The starting design was a 94-residue minibinder with four helices, set against a largely helical surface of a lipoprotein from Enterobacteriaceae.

Target sequence: MFDQVYKKVVTVPADALQPLIPAAQIFTQQLVQVGDYIAQQGEQVSFVANGIQFPTSQQASQYNALIGPLASQHQAFNQAWTAAVNATQ

Starting design: DEEELEELEEDILKFINNLGIFLKLLQNGGSLEELLEAREKLREGLKEKIFDVLAEIIIGGKSKDGKPAPTPEEKKAVHKMAKVVKKALNEIAQ

Computed backbone of the complex, before any changes:
């Protein structure tokens, strides 16, 4: 087998695709935790044009703490996704 | 919207399944032809950022591109979908 052909069509794509799994697991787990928190508050929450409103600042602070990591985790997943796109052409 | 979310879930699960197939072929020494076929299926799924919609609906309270903000029903459906997707990811990670 031609080593450079195998590297381009198998090895490079495989190396780019493998990191997608842990990045997706981290991102998806955070989505579940945010959804679980919202569900736990029940009818206390209000959905408005600019987000979710909670009756206390403590509940809003906890929600913001769950949302905070999500932006960076989503960005890390999207970087892995873009690498996979580039590697598979 | 319920139909759109069902299609999104199917696309995400199909991508995860195809990813699992490719990685299993790699681990088990699949042929070049098998690996290339699996890779092409992954490339098809990679054309769309199917995971971005999940984040936008769970977090979102803003209209985008002339669309209304996500409804509570959509957030609940995406939360349920995220649990299904998490389970599928865990299965292929083993």
């Amino acid at each position: 087998m031609f080593d450079q052909v195998y590297k381009k069509v198998v090895t490079v794509p495989a190396d780019a695709l493998q990191p997608l799994i842990p990045a997706a697991q981290i991102f998806t787990q955070q989505l579940v935790q945010v959804g679980d928190y919202i569900a736990q508050q029940g009818e206390q929450v209000s959905f408005v044009a600019n987000g979710i409103q909670f009756p206390t600042s403590q509940q809003a602070s906890q929600y913001n703490a769950l949302i905070g990591p999500l932006a960076s985790q989503h960005q890390a997943f999207n970087q892995a996704w873009t690498a996979a796109v580039n590697a598979t052409q | 919207d319920e139909e759109e979310l069902e299609e999104l879930e199917e696309d995400i699960l199909k991508f995860i399944n195809n990813l699992g197939i490719f990685l299993k072929l790699l681990q088990n020494g699949g042929s070049l032809e098998e690996l290339l076929e699996a890779r092409e299926k992954l490339r098809e799924g990679l054309k769309e950022k199917i995971f971005d919609v999940l984040a936008e609906i769970i977090i979102g309270g803003k209209s985008k591109d002339g669309k209304p903000a996500p409804t509570p029903e959509e957030k609940k459906a995406v939360h349920k979908m995220a649990k299904v997707v998490k389970k599928a990811l865990n299965e292929i990670a083993q």

All structures and changes in binding described here were computed, not measured.

Binder helix 1 laid hydrophobic side chains over target A14, L17, L20 and I21, while helix 2 reached from target Y6 to W81 and T88. Helix 3 covered target F27, L31 and the stretch from I67 to W81. Helix 4 followed the target helix bearing Q25, V32 and D36 and also met a loop at F47. Substitutions below are always in the binder, and each was made on the working design, meaning the best so far.

The first design carried D52N in helix 3 and was expected to bind about as well as the start. The aspartate had hydrogen-bonded to target H74 and N78, whereas asparagine kept only the bond to H74. Neither the charge nor the N78 bond appeared essential. The substitution was not kept.

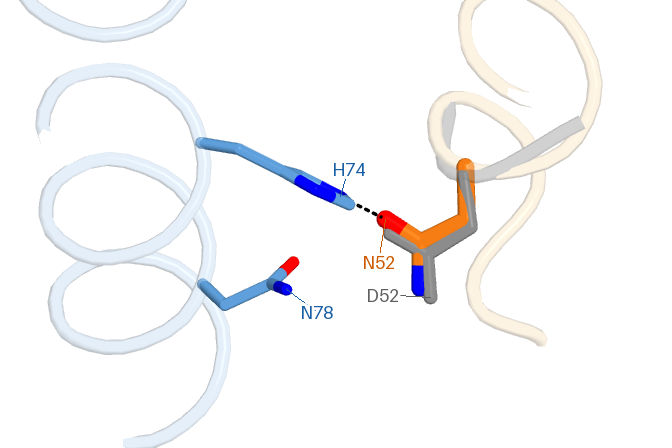
D52N beside target H74 and N78, with the old side chain in gray, the new one in orange and target residues in blue. Dashes in these pictures mark polar contacts in a single prediction; a bond that most other predictions lack is treated as absent in the text.

Combining L46F in helix 2 with A69P in a loop left predicted binding about the same. Phenylalanine covered target W81, A84, V85 and T88 as leucine had, though without the backbone hydrogen bond to W81. Position 69 made no lasting contact in either form. The patch seemed to accept a larger hydrophobic group without rewarding it, and the start remained the working design.

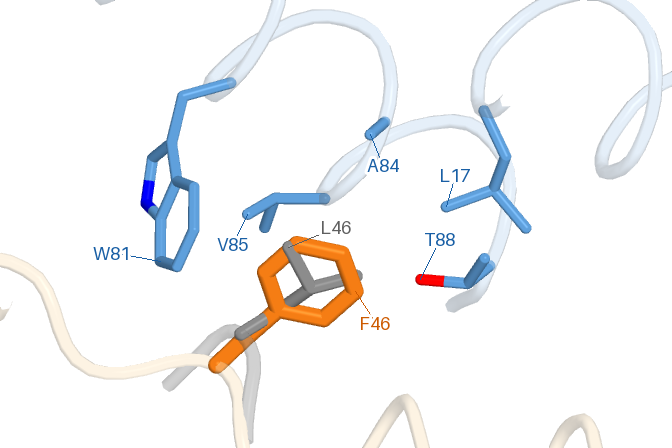
L46F among target W81, A84, V85 and T88.

With L46I in helix 2 and L89K in helix 4, the design was expected to be a far weaker binder. It could not be placed reliably on the target. L89 had rested against target A24 and Q25, so lysine may have brought a charge into a packed site. Branching near the backbone at position 46 could also have hurt.

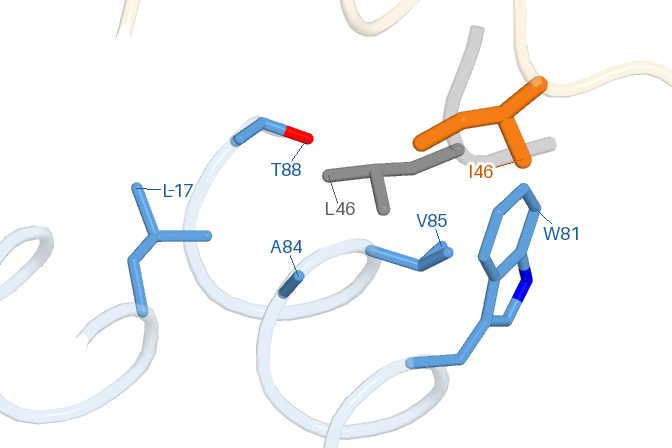
L46I with target L17, W81, A84, V85 and T88.

F22Y in helix 1 plus L36V in helix 2 was expected to give a weaker binder. Tyrosine preserved the ring's packing against target A14 and L17 and added a hydrogen bond to the A14 backbone, but the shorter valine nearly lost hold of target V9. Lost packing or the cost of burying a hydroxyl may have outweighed the new bond.

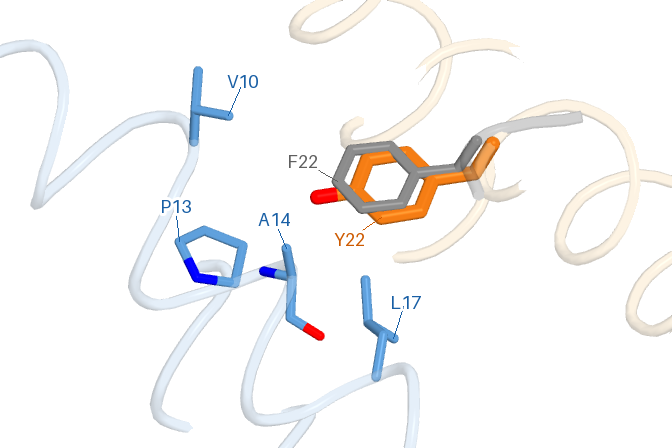
F22Y near target P13, A14 and L17.

R43Q, in helix 2, made little difference to expected binding and was not carried forward. Arginine had leaned on target T88, and glutamine hydrogen-bonded to that residue's backbone instead, apparently an even trade.

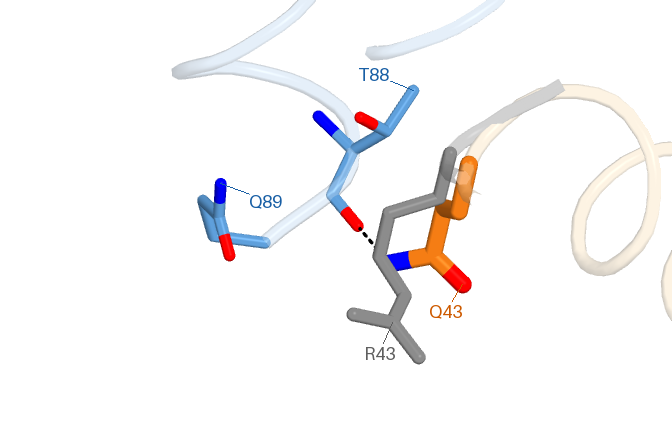
R43Q next to target T88 and Q89.

The design with A82Q in helix 4 was expected to be a much weaker binder. Alanine had only grazed target T28, L31 and V32, yet glutamine left no dependable model of the complex. The helices probably sat too close for a longer polar side chain. A residue with little contact does not necessarily have room to grow.

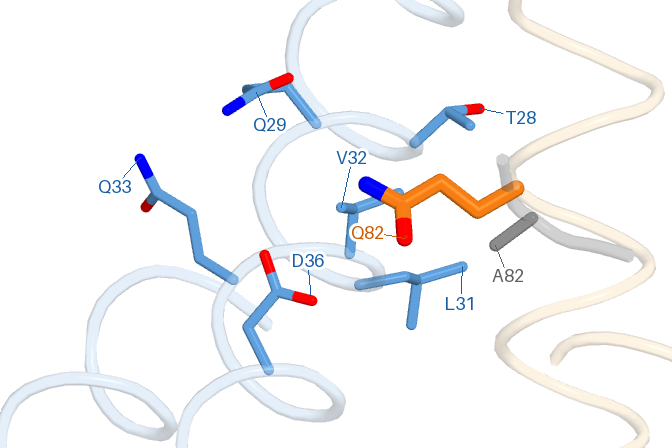
A82Q overlaid on the earlier design's pose, with target T28, L31 and V32.

The design with P72R and N90H, both in helix 4, was expected to be a stronger binder and became the working design. Arginine kept proline's contact with target F47 and added a hydrogen bond to the backbone of target V45. Loops often leave backbone carbonyls free for a long donor like this. Histidine gave up asparagine's hydrogen bond to target Q25. The contacts made arginine the more plausible contributor, but neither substitution was tried alone.

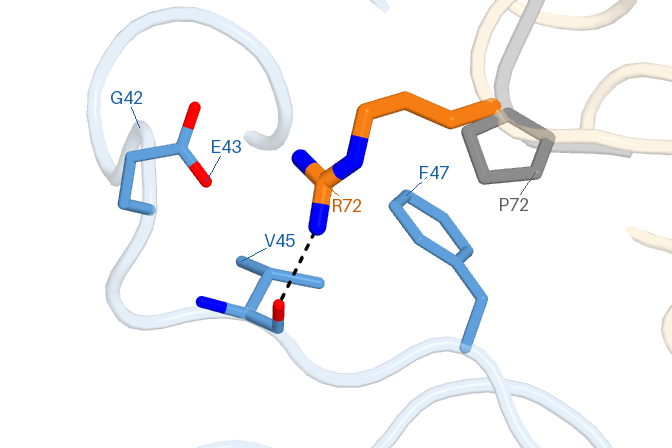
P72R beside target G42, E43, V45 and F47.

Adding R39F in helix 2 was expected to make a far weaker binder. Arginine had lain against target P13 and T88 and hydrogen-bonded to the T88 backbone. Phenylalanine cannot supply that bond, and its rigid ring may have fitted poorly, although the variant's placement was too uncertain to tell.

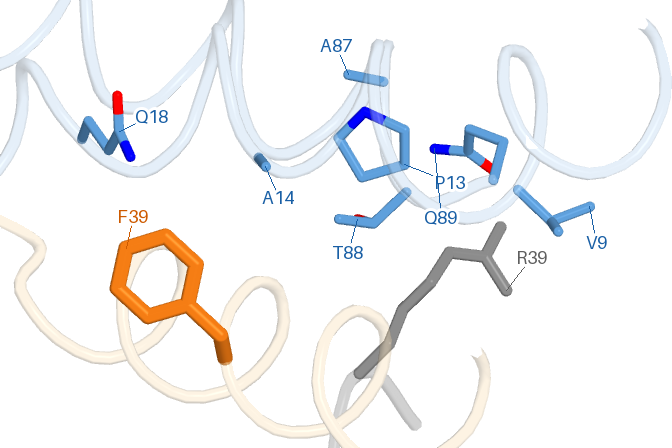
R39F superimposed on the earlier design's pose, near target V9, P13 and T88.

Next came F22M in helix 1 with K83E in helix 4, expected to be a much weaker binder. No convincing complex emerged. K83 had touched target V32 and formed a salt bridge with target D36, so glutamate would probably have faced a like charge. Methionine also removed the ring over target A14 and L17, and the effects could not be separated.

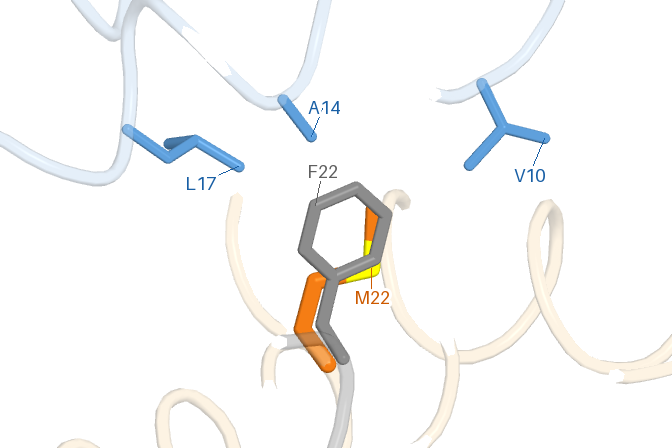
F22M with target V10, A14 and L17.

Pairing R43I in helix 2 with I92D in helix 4 produced what was expected to be a far weaker binder. The new isoleucine still met target T88, but aspartate at 92 abandoned target I21, and binder R39 lost its packing against target P13. A carboxylate is a poor partner for a hydrophobic side chain, which likely explained part of the drop.

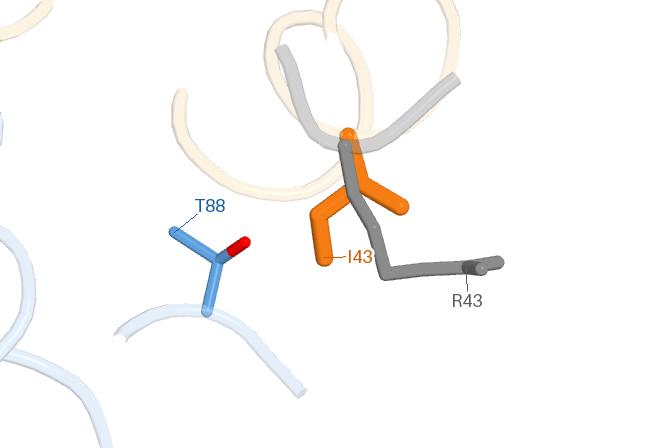
R43I beside target T88.

H79K and I92H, both in helix 4, were together expected to make a much weaker binder. H79 had nestled against target V32, G35 and D36, hydrogen-bonding to the V32 and D36 backbones and the D36 side chain. Lysine formed a salt bridge with D36 but lost the backbone bonds and V32 packing, while histidine at 92 scarcely reached target I21. The charge pair apparently could not make up for the lost fit.

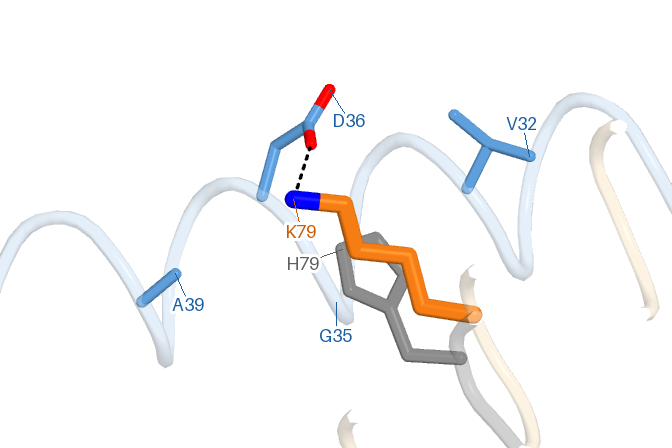
H79K among target V32, G35, D36 and A39.

A design carrying L19I in helix 1 and D52E in helix 3 was expected to be a far weaker binder. Position 19 kept target I21 but lost L17, and neighboring binder residues F15 and L23 also lost packing. The longer glutamate no longer hydrogen-bonded to target H74 or N78. Both substitutions preserved chemical character, which pointed to shape and reach as the problem.

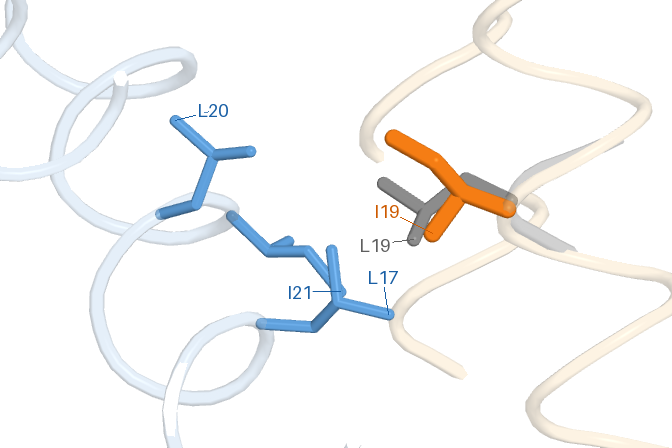
L19I with target L17, L20 and I21.

I92D alone was expected to yield a weaker binder. Position 92 again left target I21, and a new contact there from binder A93 did not appear to compensate. The loss was smaller than with R43I included, suggesting that isoleucine at 43 had carried a cost that glutamine had not.

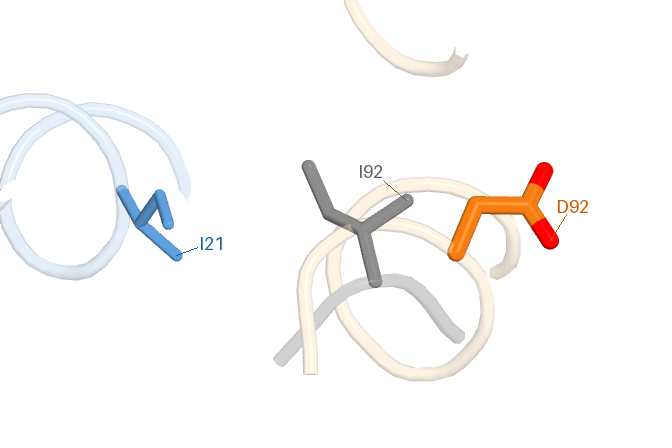
I92D near target I21.

With V85R in helix 4, a much weaker binder was expected. The binder's valine had sat against target T28, and the arginine variant had no trustworthy placement. As at nearby position 82, a long polar side chain probably could not fit between the helices.

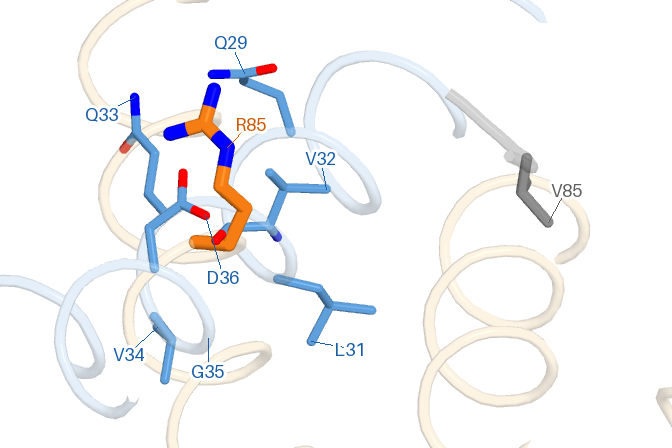
V85R laid onto the earlier design's pose, with target Q29, L31, V32 and D36.

L35A in helix 2 together with K86A in helix 4 was expected to be a far weaker binder. Leucine had contacted target V10 and lysine had hydrogen-bonded to target Q29, whereas the alanines only brushed the surface. Either truncation, or both, could have been responsible.

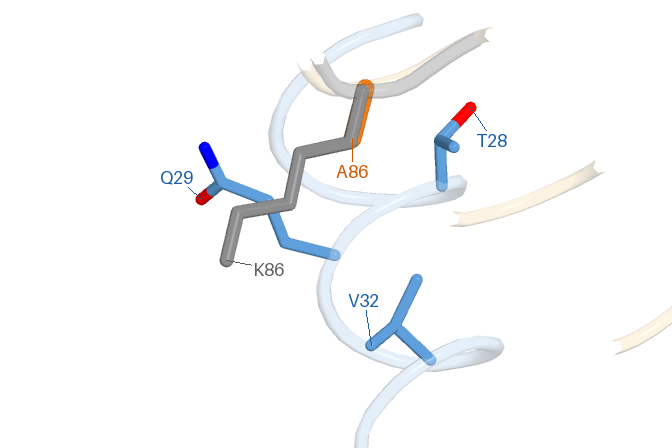
K86A beside target T28, Q29 and V32.

A55Y in helix 3 was expected to give a stronger binder and joined P72R and N90H in the working design. Alanine had reached only target F27 in the preceding working design, while tyrosine spanned F27, L70, A71 and H74. Binder I59 gave up target L70, and binder A82 settled against target L31. The ring seemed to fill a mostly hydrophobic space that a methyl group had left open.

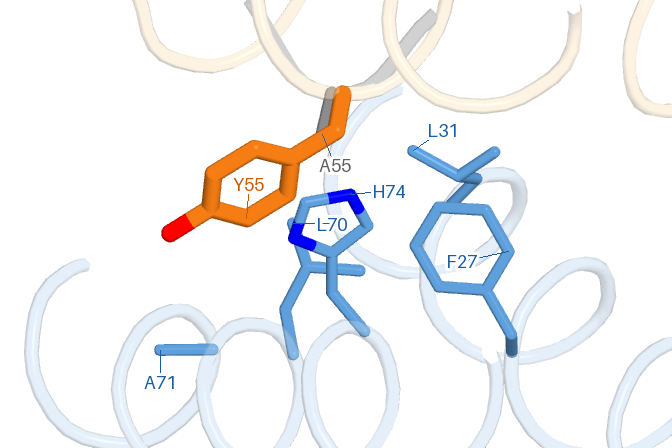
A55Y among target F27, L70, A71 and H74.

K75V in helix 4 was expected to be neither a clearly stronger nor a weaker binder, and was not adopted. Valine retained lysine's contact with target F47 and added target I38. The charge seemed dispensable, and the contacts did not explain why extra packing brought no gain.

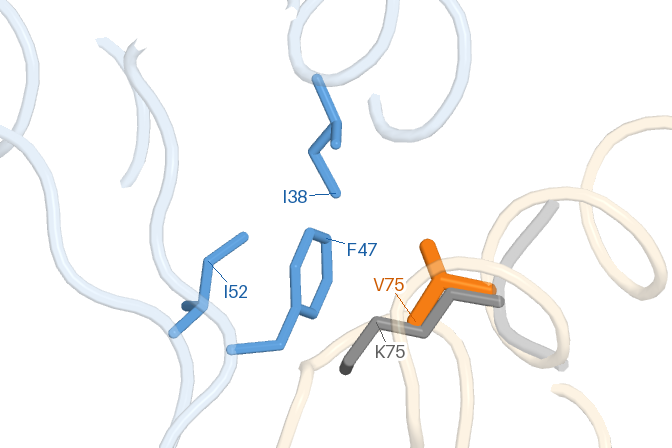
K75V with target I38, F47 and I52.

The best design overall carried A55Y, P72R and N90H. It had a confidently modelled interface and was expected to be a far stronger binder than the start.

Final sequence: DEEELEELEEDILKFINNLGIFLKLLQNGGSLEELLEAREKLREGLKEKIFDVLYEIIIGGKSKDGKPAPTREEKKAVHKMAKVVKKALHEIAQ

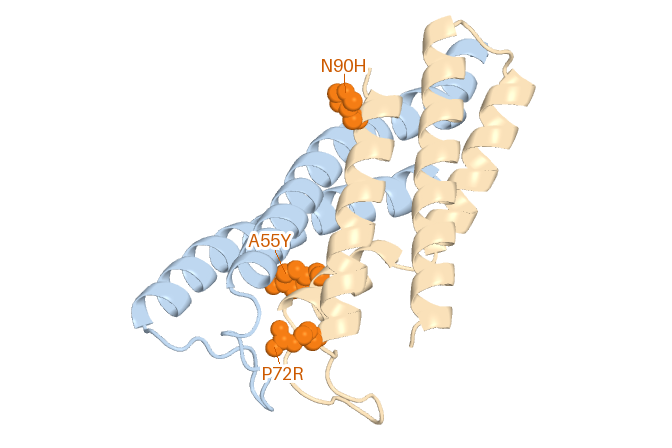
The final complex, with the target in pale blue, the binder in pale orange and the A55Y, P72R and N90H side chains as orange spheres.

For this target, the predictions favored broad hydrophobic coverage: binder F15, L19 and F22 over target A14 to I21, L35 and L36 on target V10 and V9, leucine or phenylalanine at 46 by target W81, and L89 and I92 along target I21 to Q25. Added bulk paid off at binder position 55, with tyrosine between target F27 and H74. Among polar residues, they favored binder R39, R72 and H79, each bonding to the target backbone, along with K83 opposite target D36 and aspartate or asparagine at 52 by target H74. They argued against long polar side chains at binder positions 82 and 85, phenylalanine at 39 and an acid at 92. Less certainly, because these came in pairs, they also disfavored reversing the charge at 83, adding one at 89, and shortening interface leucines or swapping them for isoleucine.